Reading an antibody interface with a glutaredoxin-like protein

Target, a glutaredoxin-like protein from Actinomycetes: MADSQASTSPQSSDRQAIEVYWRPGCPFCRRLMRALRGSGLTLREVNIWEDAEAAARVRSVADGNETVPTVFIGDRALVNPSSRQVFAAIGHQPPPRLWDRLRGR

Starting antibody Fv: VH: EVQLVESGGGLVQPGGSLRLSCATSGYDIGNLWLHWMRQAPGKGLEWVAGIMASRSFISYADSVKGRFTISVDKSKNTLYLQMNSLRAEDTAVYYCARYDYYGGRRSNLNRDVWGQGTLVTVSS VL: DIQMTQSPSSLSASVGDRVTITCRASQDIDKSLNWYQQKPGKAPKLLIYYASRLQSGVPSRFSGSGSGTDYTLTISSLQPEDFATYYCQQDYDDTPTFGAGTKVEIK

Computed backbone of the complex, before any changes:
């Protein structure tokens, strides 16, 4: 009988949170979030149409525009990034087995 | 107020080629989602092609795939549509348009901006 | 491609009438539906985005509704400047297709 000592990788990916600021009906938002979820990353998704402070935060990093998607990794802001640019910013490639080790950084 | 300006339309024989240009002003055109739309005389609007160069994102309507190429020259702030193997059914007024998929209500990128159109006539 | 079926193709109406135009998508487009107005010889003008949100500067007599595959544009009290052709367009995917249009004519 195979004994499962499955240690769950910490869901913190509990490293630095990845925050995706988005709005409904945004195809680039949908494309980015699908790619990031598909790589196993945990996202905090913030709808700027429902959160005036979130909209203001985007304006503070996007030259006064409410450009979405905008990704925050701690204090670092990526305005309208590709998934590749997000992966580069967090310092790892997204192969399924390798990223479990990288999430701890 | 910013406008998109199309040029390059004209009369061409079937099988011929034309290149349409759309001059933009004051923007980093690589980060805009830009489109070509068309409207045949007396007919409805048809989406033709779209590009967001910063994301290497390009798409075409099935009716033009393989014959038309959309591109951006960032140094000239110009959107292009290269049209090859033209057919009579490609006859239309061609519009370039900025369509704001990004933003919230306060973004200047939320504004729908269309050019005035340029006529392409494909006729023997 | 997502097909957009718009009806009616035309209608006649008088100033003050309530006008309703429908648009049906060939698949669920999750409210990613825009409405445009076009007058002869002019470029189209965006009225409604995301099914029900008014573009800046558009009069409140215009409203949009719907979800899934079925969408409606309503003009609550038609004005002389509203005689035009109206188009729906989906922007759910990367090939944003238009409906065939509805011409609203003066009766």
């Amino acid at each position: 009988m195979a004994d499962s000592q499955a240690s769950t990788s910490p869901q913190s990916s509990d490293r630095q949170a990845i925050e995706v600021y988005w709005r409904p009906g945004c195809p680039f938002c949908r494309r980015l979030m699908r790619a990031l979820r598909g790589s196993g990353l945990t996202l905090r998704e913030v709808n700027i149409w429902e959160d005036a402070e979130a909209a203001a935060r985007v304006r503070s990093v996007a030259d006064g525009n409410e450009t979405v998607p905008t990704v925050f990794i701690g204090d670092r802001a990526l305005v309208n990034p590709s998934s590749r640019q997000v992966f580069a910013a967090i310092g790892h490639q997204p192969p399924p087995r390798l990223w479990d080790r990288l999430r701890g950084r | 107020e910013v406008q998109l300006v199309e040029s390059g339309g004209g009369l061409v024989q079937p099988g011929g080629s034309l290149r349409l240009s759309c001059a933009t002003s004051g923007y980093d055109i690589g980060n805009l989602w830009l489109h070509w739309m068309r409207q045949a005389p007396g007919k409805g609007l048809e989406w033709v092609a779209g590009i967001m160069a910063s994301r290497s994102f390009i798409s075409y309507a099935d009716s033009v795939k393989g014959r038309f190429t959309i591109s951006v020259d960032k140094s000239k702030n110009t959107l292009y549509l290269q049209m090859n193997s033209l057919r009579a059914e490609d006859t239309a007024v061609y519009y370039c348009a900025r369509y704001d998929y990004y933003g919230g209500r306060r973004s200047n990128l939320n504004r729908d901006v269309w050019g005035q159109g340029t006529l392409v006539t494909v006729s023997s | 491609d997502i097909q957009m079926t718009q009806s009616p193709s035309s209608l006649s109406a008088s100033v003050g009438d309530r006008v309703t135009i429908t648009c049906r998508a060939s698949q669920d487009i999750d409210k990613s539906l825009n409405w445009y107005q076009q007058k002869p010889g002019k470029a189209p003008k965006l009225l409604i985005y995301y099914a029900s949100r008014l573009q800046s500067g558009v009069p409140s007599r215009f409203s949009g509704s719907g979800s899934g595959t079925d969408y409606t544009l309503t003009i609550s009290s038609l004005q002389p400047e509203d005689f035009a052709t109206y188009y729906c367009q989906q922007d759910y995917d990367d090939t944003p297709t238009f409906g065939a249009g509805t011409k609203v004519e003066i009766k």

The site includes a stretch from R23 to R31, the exposed W49, a loop from D63 to T67, and V79 to S82. Binder residues carry VH or VL and are numbered sequentially along each chain; unprefixed residues are the target's. Every structure and binding outcome here is a computed prediction, not a laboratory measurement. Each variant is compared with the parent sequence, the best design so far.

1. Q: VL Y49 rests against W49, and VL Y50 against P24, G25 and W49. How would VL Y49N with VL Y50S change the interaction? A: It is predicted to weaken it. No reliable bound arrangement emerges, perhaps because small polar side chains cannot cover the tryptophan as the rings do.

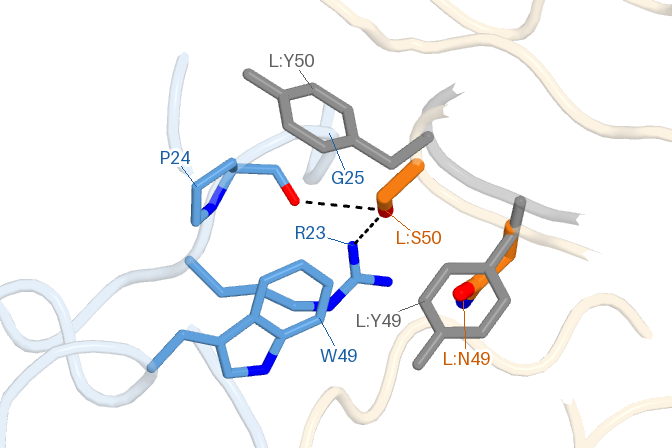
VL Y49N and Y50S near P24, G25 and W49, with old side chains gray, new ones orange and target residues blue. Only one of the repeated predictions is pictured each time, with dashes for its possible hydrogen bonds; the discussion ignores those that don't recur across predictions.

2. Q: VH D100 grazes R23, while VH Y102 contacts T67 and hydrogen-bonds to N80. Does VH D100Q with VH Y102F improve complementarity? A: Yes, predicted binding improves, and this becomes the parent sequence. VH Q100 still grazes R23. VH F102 lies against F28, T67, V68 and N80, making a backbone hydrogen bond with V68. Shedding the hydroxyl may let the ring settle closer, but neither replacement is tested alone here.

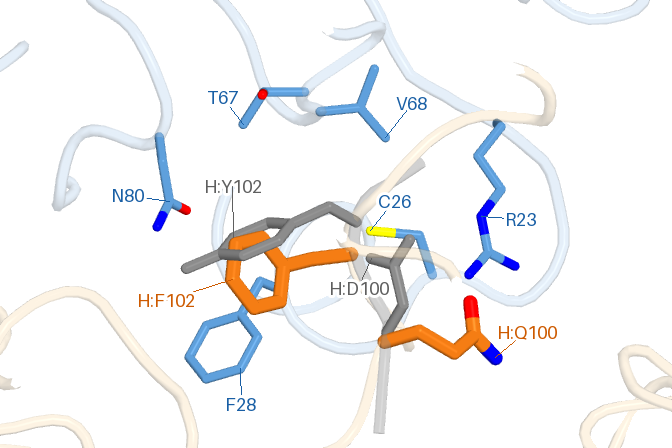
VH D100Q and Y102F near R23, F28, T67, V68 and N80.

3. Q: Does the binder bind better with VH F102L, replacing that ring against F28, T67, V68 and N80? A: No, about the same in the prediction. Leucine leans on R23 instead, and neighboring loop contacts rearrange, suggesting that the ring's contacts are dispensable.

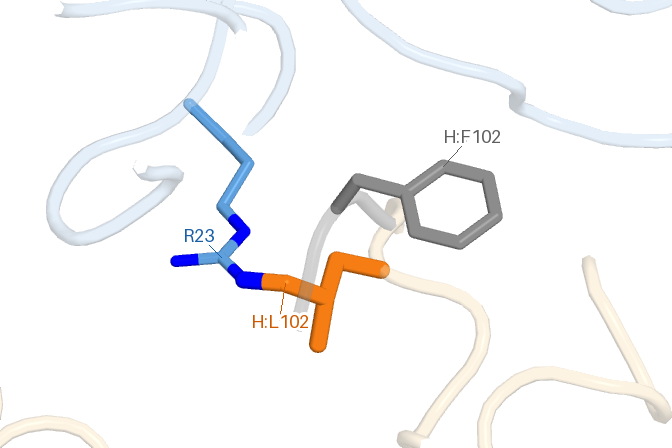
VH F102L beside R23, with the old binder laid onto the new pose.

4. Q: VL R53 lies against W49. How would VL R53G change the interaction? A: It is expected to weaken it. Glycine makes no lasting contact, and VH F102 loses its hold on T67 and V68. Arginine's long, flat-ended side chain probably helps enclose the tryptophan.

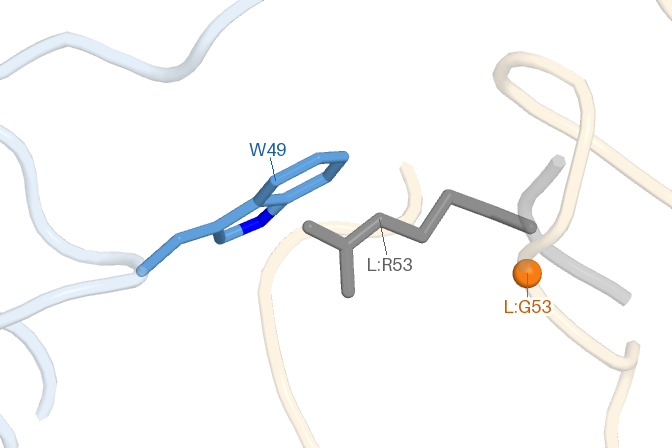
VL R53G beside W49.

5. Q: VL D94 only brushes R31. Does VL D94F improve complementarity? A: Yes, modelled binding improves, and this becomes the parent sequence. The ring meets P27, F28 and R31, and the binder shifts, rearranging its VH loop hydrogen bonds. Covering this largely nonpolar patch seems worth more than a carboxylate near arginine.

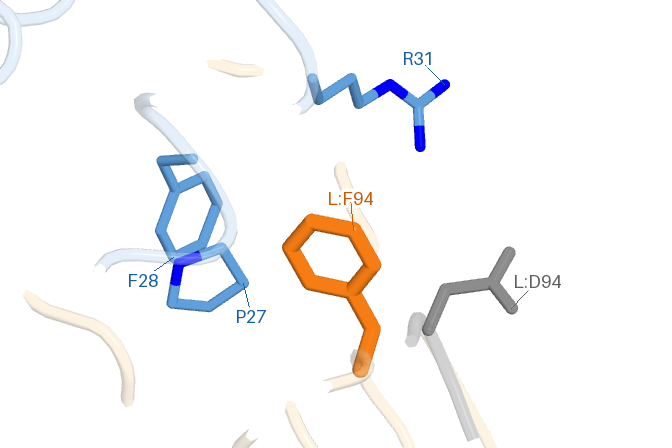
VL D94F with P27, F28 and R31.

6. Q: VH N31 has no stable contact. Does the binder bind better with VH N31F? A: No, the prediction is about the same. Phenylalanine reaches V79, but VH F57 leaves R31, so gain and loss may cancel.

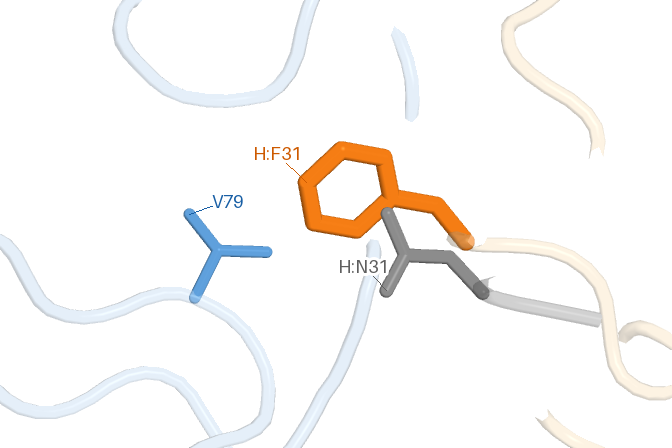
VH N31F beside V79.

7. Q: VL Y50 covers P24, G25 and W49; VL F94 covers P27, F28 and R31. How would VL Y50W with VL F94D change the interaction? A: It is predicted to weaken it greatly. Tryptophan keeps the tyrosine's partners, while aspartate merely skims R31. Undoing the previous gain probably costs much, though the bulkier ring may also contribute.

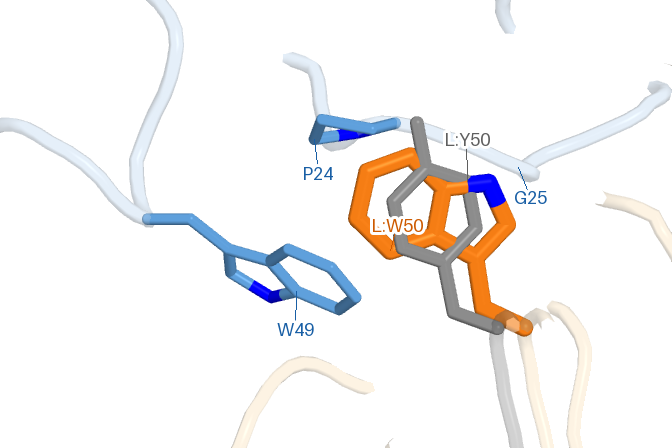
VL Y50W with P24, G25 and W49.

8. Q: VH Y99 makes no lasting contact, and VL D91 grazes G25 and P27. Does VH Y99W with VL D91S improve complementarity? A: No, computed binding is essentially unchanged. Tryptophan stays off the target and serine grazes the same residues, so both positions appear peripheral.

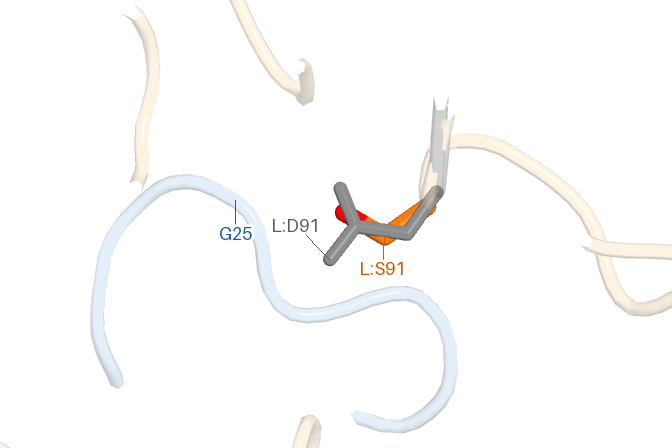
VL D91S near G25.

9. Q: In the current parent sequence, VH F102 rests on R23. Does the binder bind better with VH F102Y? A: No, it is predicted to bind about as well. Tyrosine touches T67 instead. The hydroxyl seems unimportant in this setting, which cautions against crediting the second variant's gain to its removal.

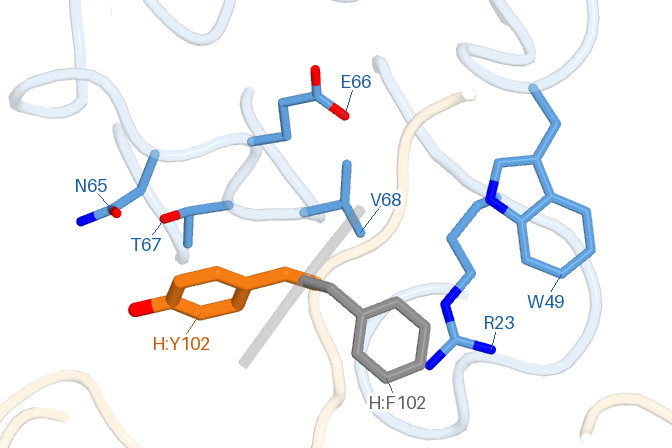
VH F102Y among R23, W49, N65 and T67.

10. Q: VH Y101 hydrogen-bonds to N65 and lies against N65 and T67. How would VH Y101L change the interaction? A: The prediction suggests little change. Leucine keeps only T67, so the bond to N65 apparently adds little, as is common where water can substitute.

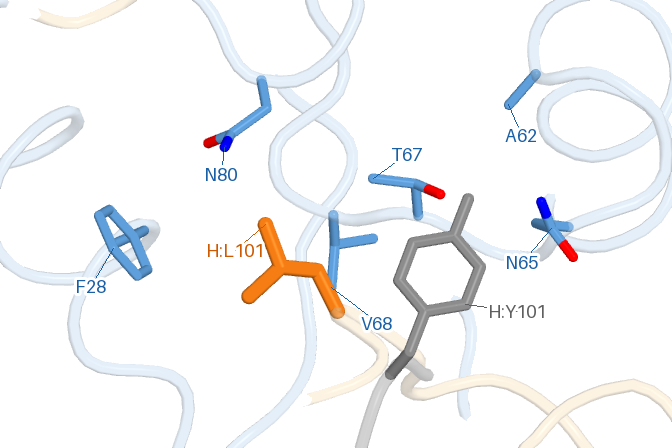
VH Y101L near N65 and T67.

11. Q: VH R55 hydrogen-bonds to N80 and lies along N80, P81 and S82, close to the positive R31. Does VH R55T improve complementarity? A: No, modelled binding stays about level. Threonine only skims this surface. Relief from charge repulsion may offset the lost contacts.

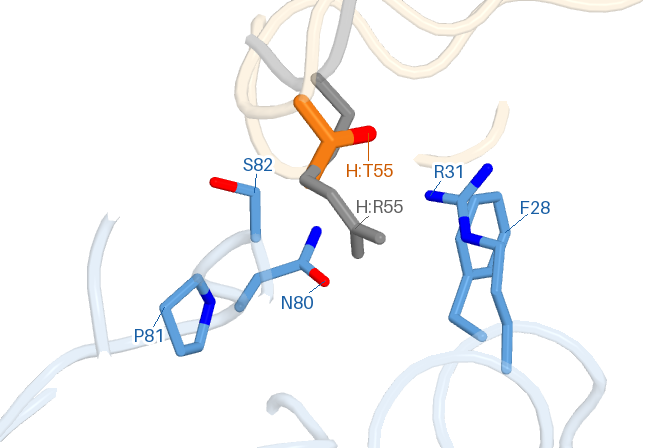
VH R55T near F28, R31, N80, P81 and S82.

12. Q: VL S32 brushes G25 and R30, and VL F94 covers P27, F28 and R31. Does the binder bind better with VL S32Y and VL F94R? A: No, predicted binding is far worse, with no dependable placement on the target. Arginine may repel R31 and tyrosine may crowd the interface, but their effects cannot be separated.

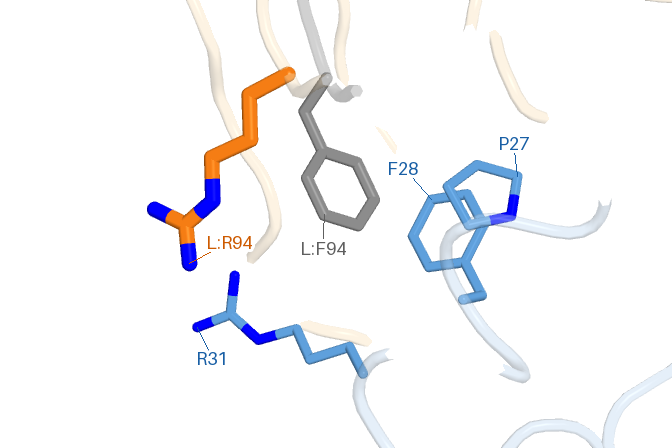
VL F94R near P27, F28 and R31, with the variant laid onto the earlier design's pose.

13. Q: How would VL F94Q, alone replacing the ring on P27, F28 and R31, change the interaction? A: It is expected to weaken it. Glutamine touches F28 and hydrogen-bonds to the P27 backbone, and VL S32 gains a bond to R30. These polar contacts apparently cannot repay the lost nonpolar cover.

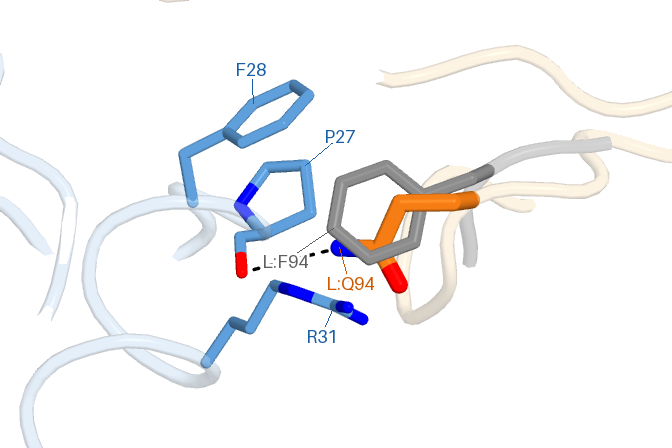
VL F94Q with P27, F28 and R31.

14. Q: VH Y99 stays off the target, while VL F94 meets P27, F28 and R31. Does VH Y99E with VL F94I improve complementarity? A: No, computed binding worsens. Glutamate finds no partner and isoleucine keeps the ring's, but VH W33 loses P27 and VH F57 loses R31. A branched side chain may fit less well than a flat one, or the new charge may disturb the VH loop.

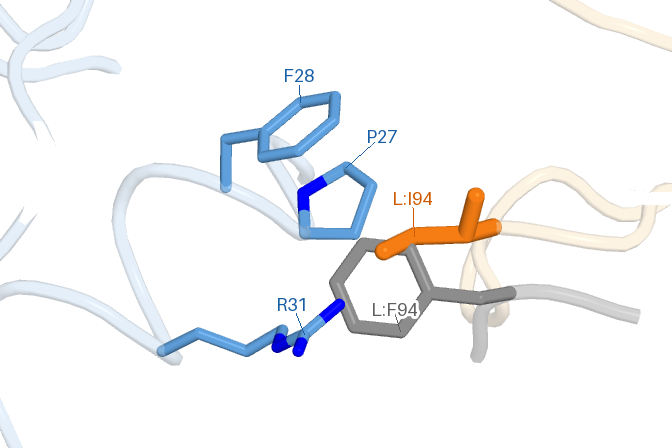
VL F94I with P27, F28 and R31.

15. Q: VH R106 grazes E66, and VL Y49 rests on W49. Does the binder bind better with VH R106K and VL Y49F? A: No, about the same by prediction. Lysine makes no stable contact, while phenylalanine stays on W49, suggesting that the hydroxyl is expendable.

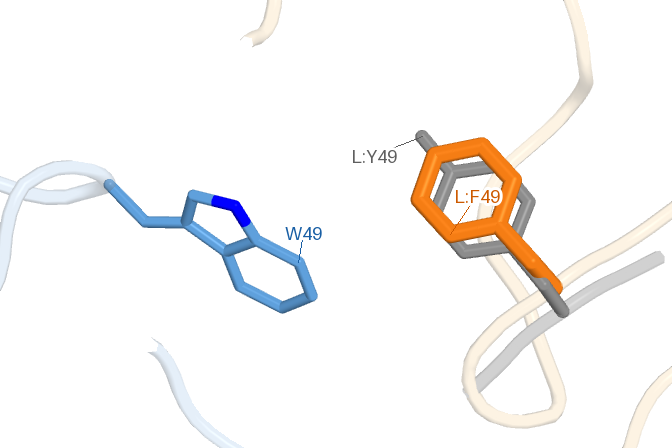
VL Y49F beside W49.

16. Q: VL Y49 contacts W49, and VL F94 contacts P27, F28 and R31. How would VL Y49S with VL F94Y change the interaction? A: It is predicted to weaken it. Serine falls short of W49, whereas tyrosine keeps the phenylalanine's partners and adds a hydrogen bond to the P27 backbone. Uncovering W49 is the likelier cause, though neither replacement is isolated.

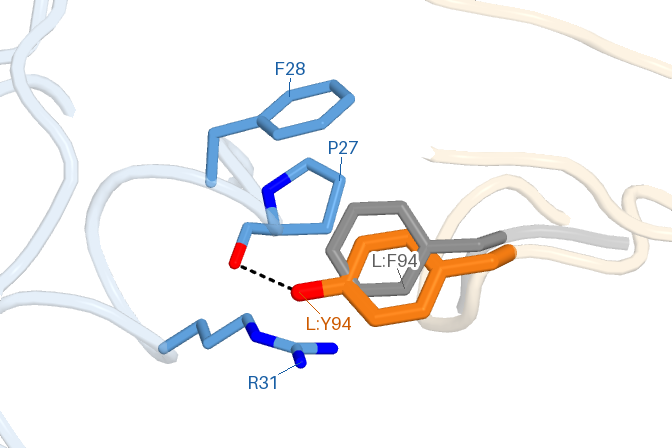
VL F94Y with P27, F28 and R31.

17. Q: VH M52 touches F28, and VH R105 brushes E66. Does VH M52F with VH R105P improve complementarity? A: Yes, predicted binding improves, and both are kept. Phenylalanine spans F28, T67 and N80, while proline skims W49. VH N31 gains V79 and a backbone hydrogen bond to T67, although VH D28 approaches the like-charged D63. The ring may fill space better and proline may stiffen its loop; the credit cannot be divided.

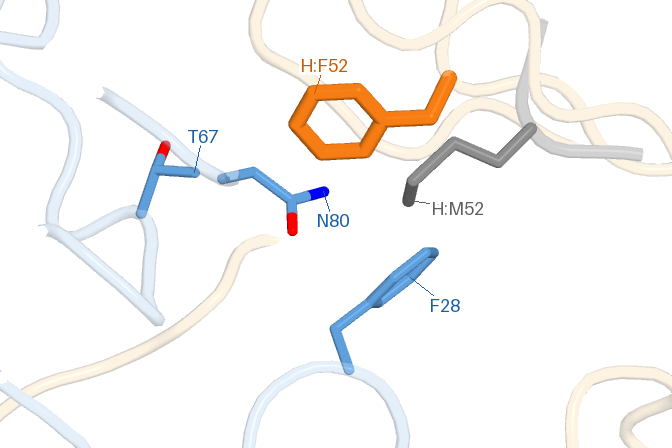
VH M52F with F28, T67 and N80.

The best design carries VH M52F, D100Q, Y102F and R105P with VL D94F. It is predicted to bind far better than the start, with moderate confidence in its modelled interface.

Final sequence: VH: EVQLVESGGGLVQPGGSLRLSCATSGYDIGNLWLHWMRQAPGKGLEWVAGIFASRSFISYADSVKGRFTISVDKSKNTLYLQMNSLRAEDTAVYYCARYQYFGGPRSNLNRDVWGQGTLVTVSS VL: DIQMTQSPSSLSASVGDRVTITCRASQDIDKSLNWYQQKPGKAPKLLIYYASRLQSGVPSRFSGSGSGTDYTLTISSLQPEDFATYYCQQDYDFTPTFGAGTKVEIK

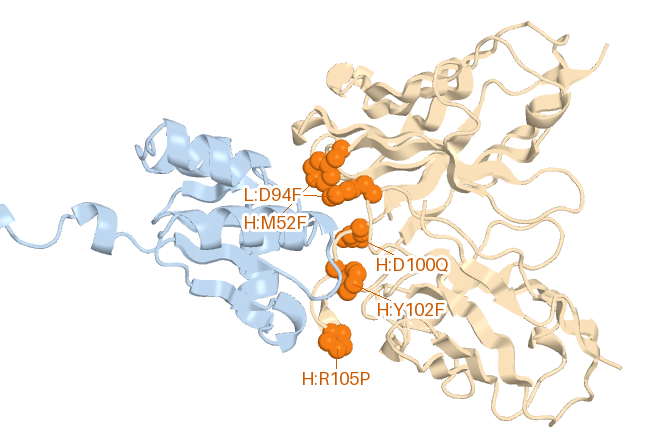
The final complex, with the target pale blue, the binder pale orange and side chains that differ from the start as orange spheres.

For this target, the predictions favor covering two patches with large, flat side chains. At P27, F28 and R31, the clearest preference is phenylalanine at VL 94. VH W33 and VH F57 adjoin it on the target, and the best design extends the cover toward T67 and N80 with VH F52. Around W49, P24 and G25, the predictions favor tyrosine or phenylalanine at VL 49, tyrosine at VL 50 and arginine at VL 53.

VH 55, 101 and 102 tolerate the alternatives tried, and an extra contact alone promises no gain. The predictions argue against shrinking the side chains around W49 and against aspartate or glutamine at VL 94. Arginine there also looks risky, though it appears only alongside another replacement.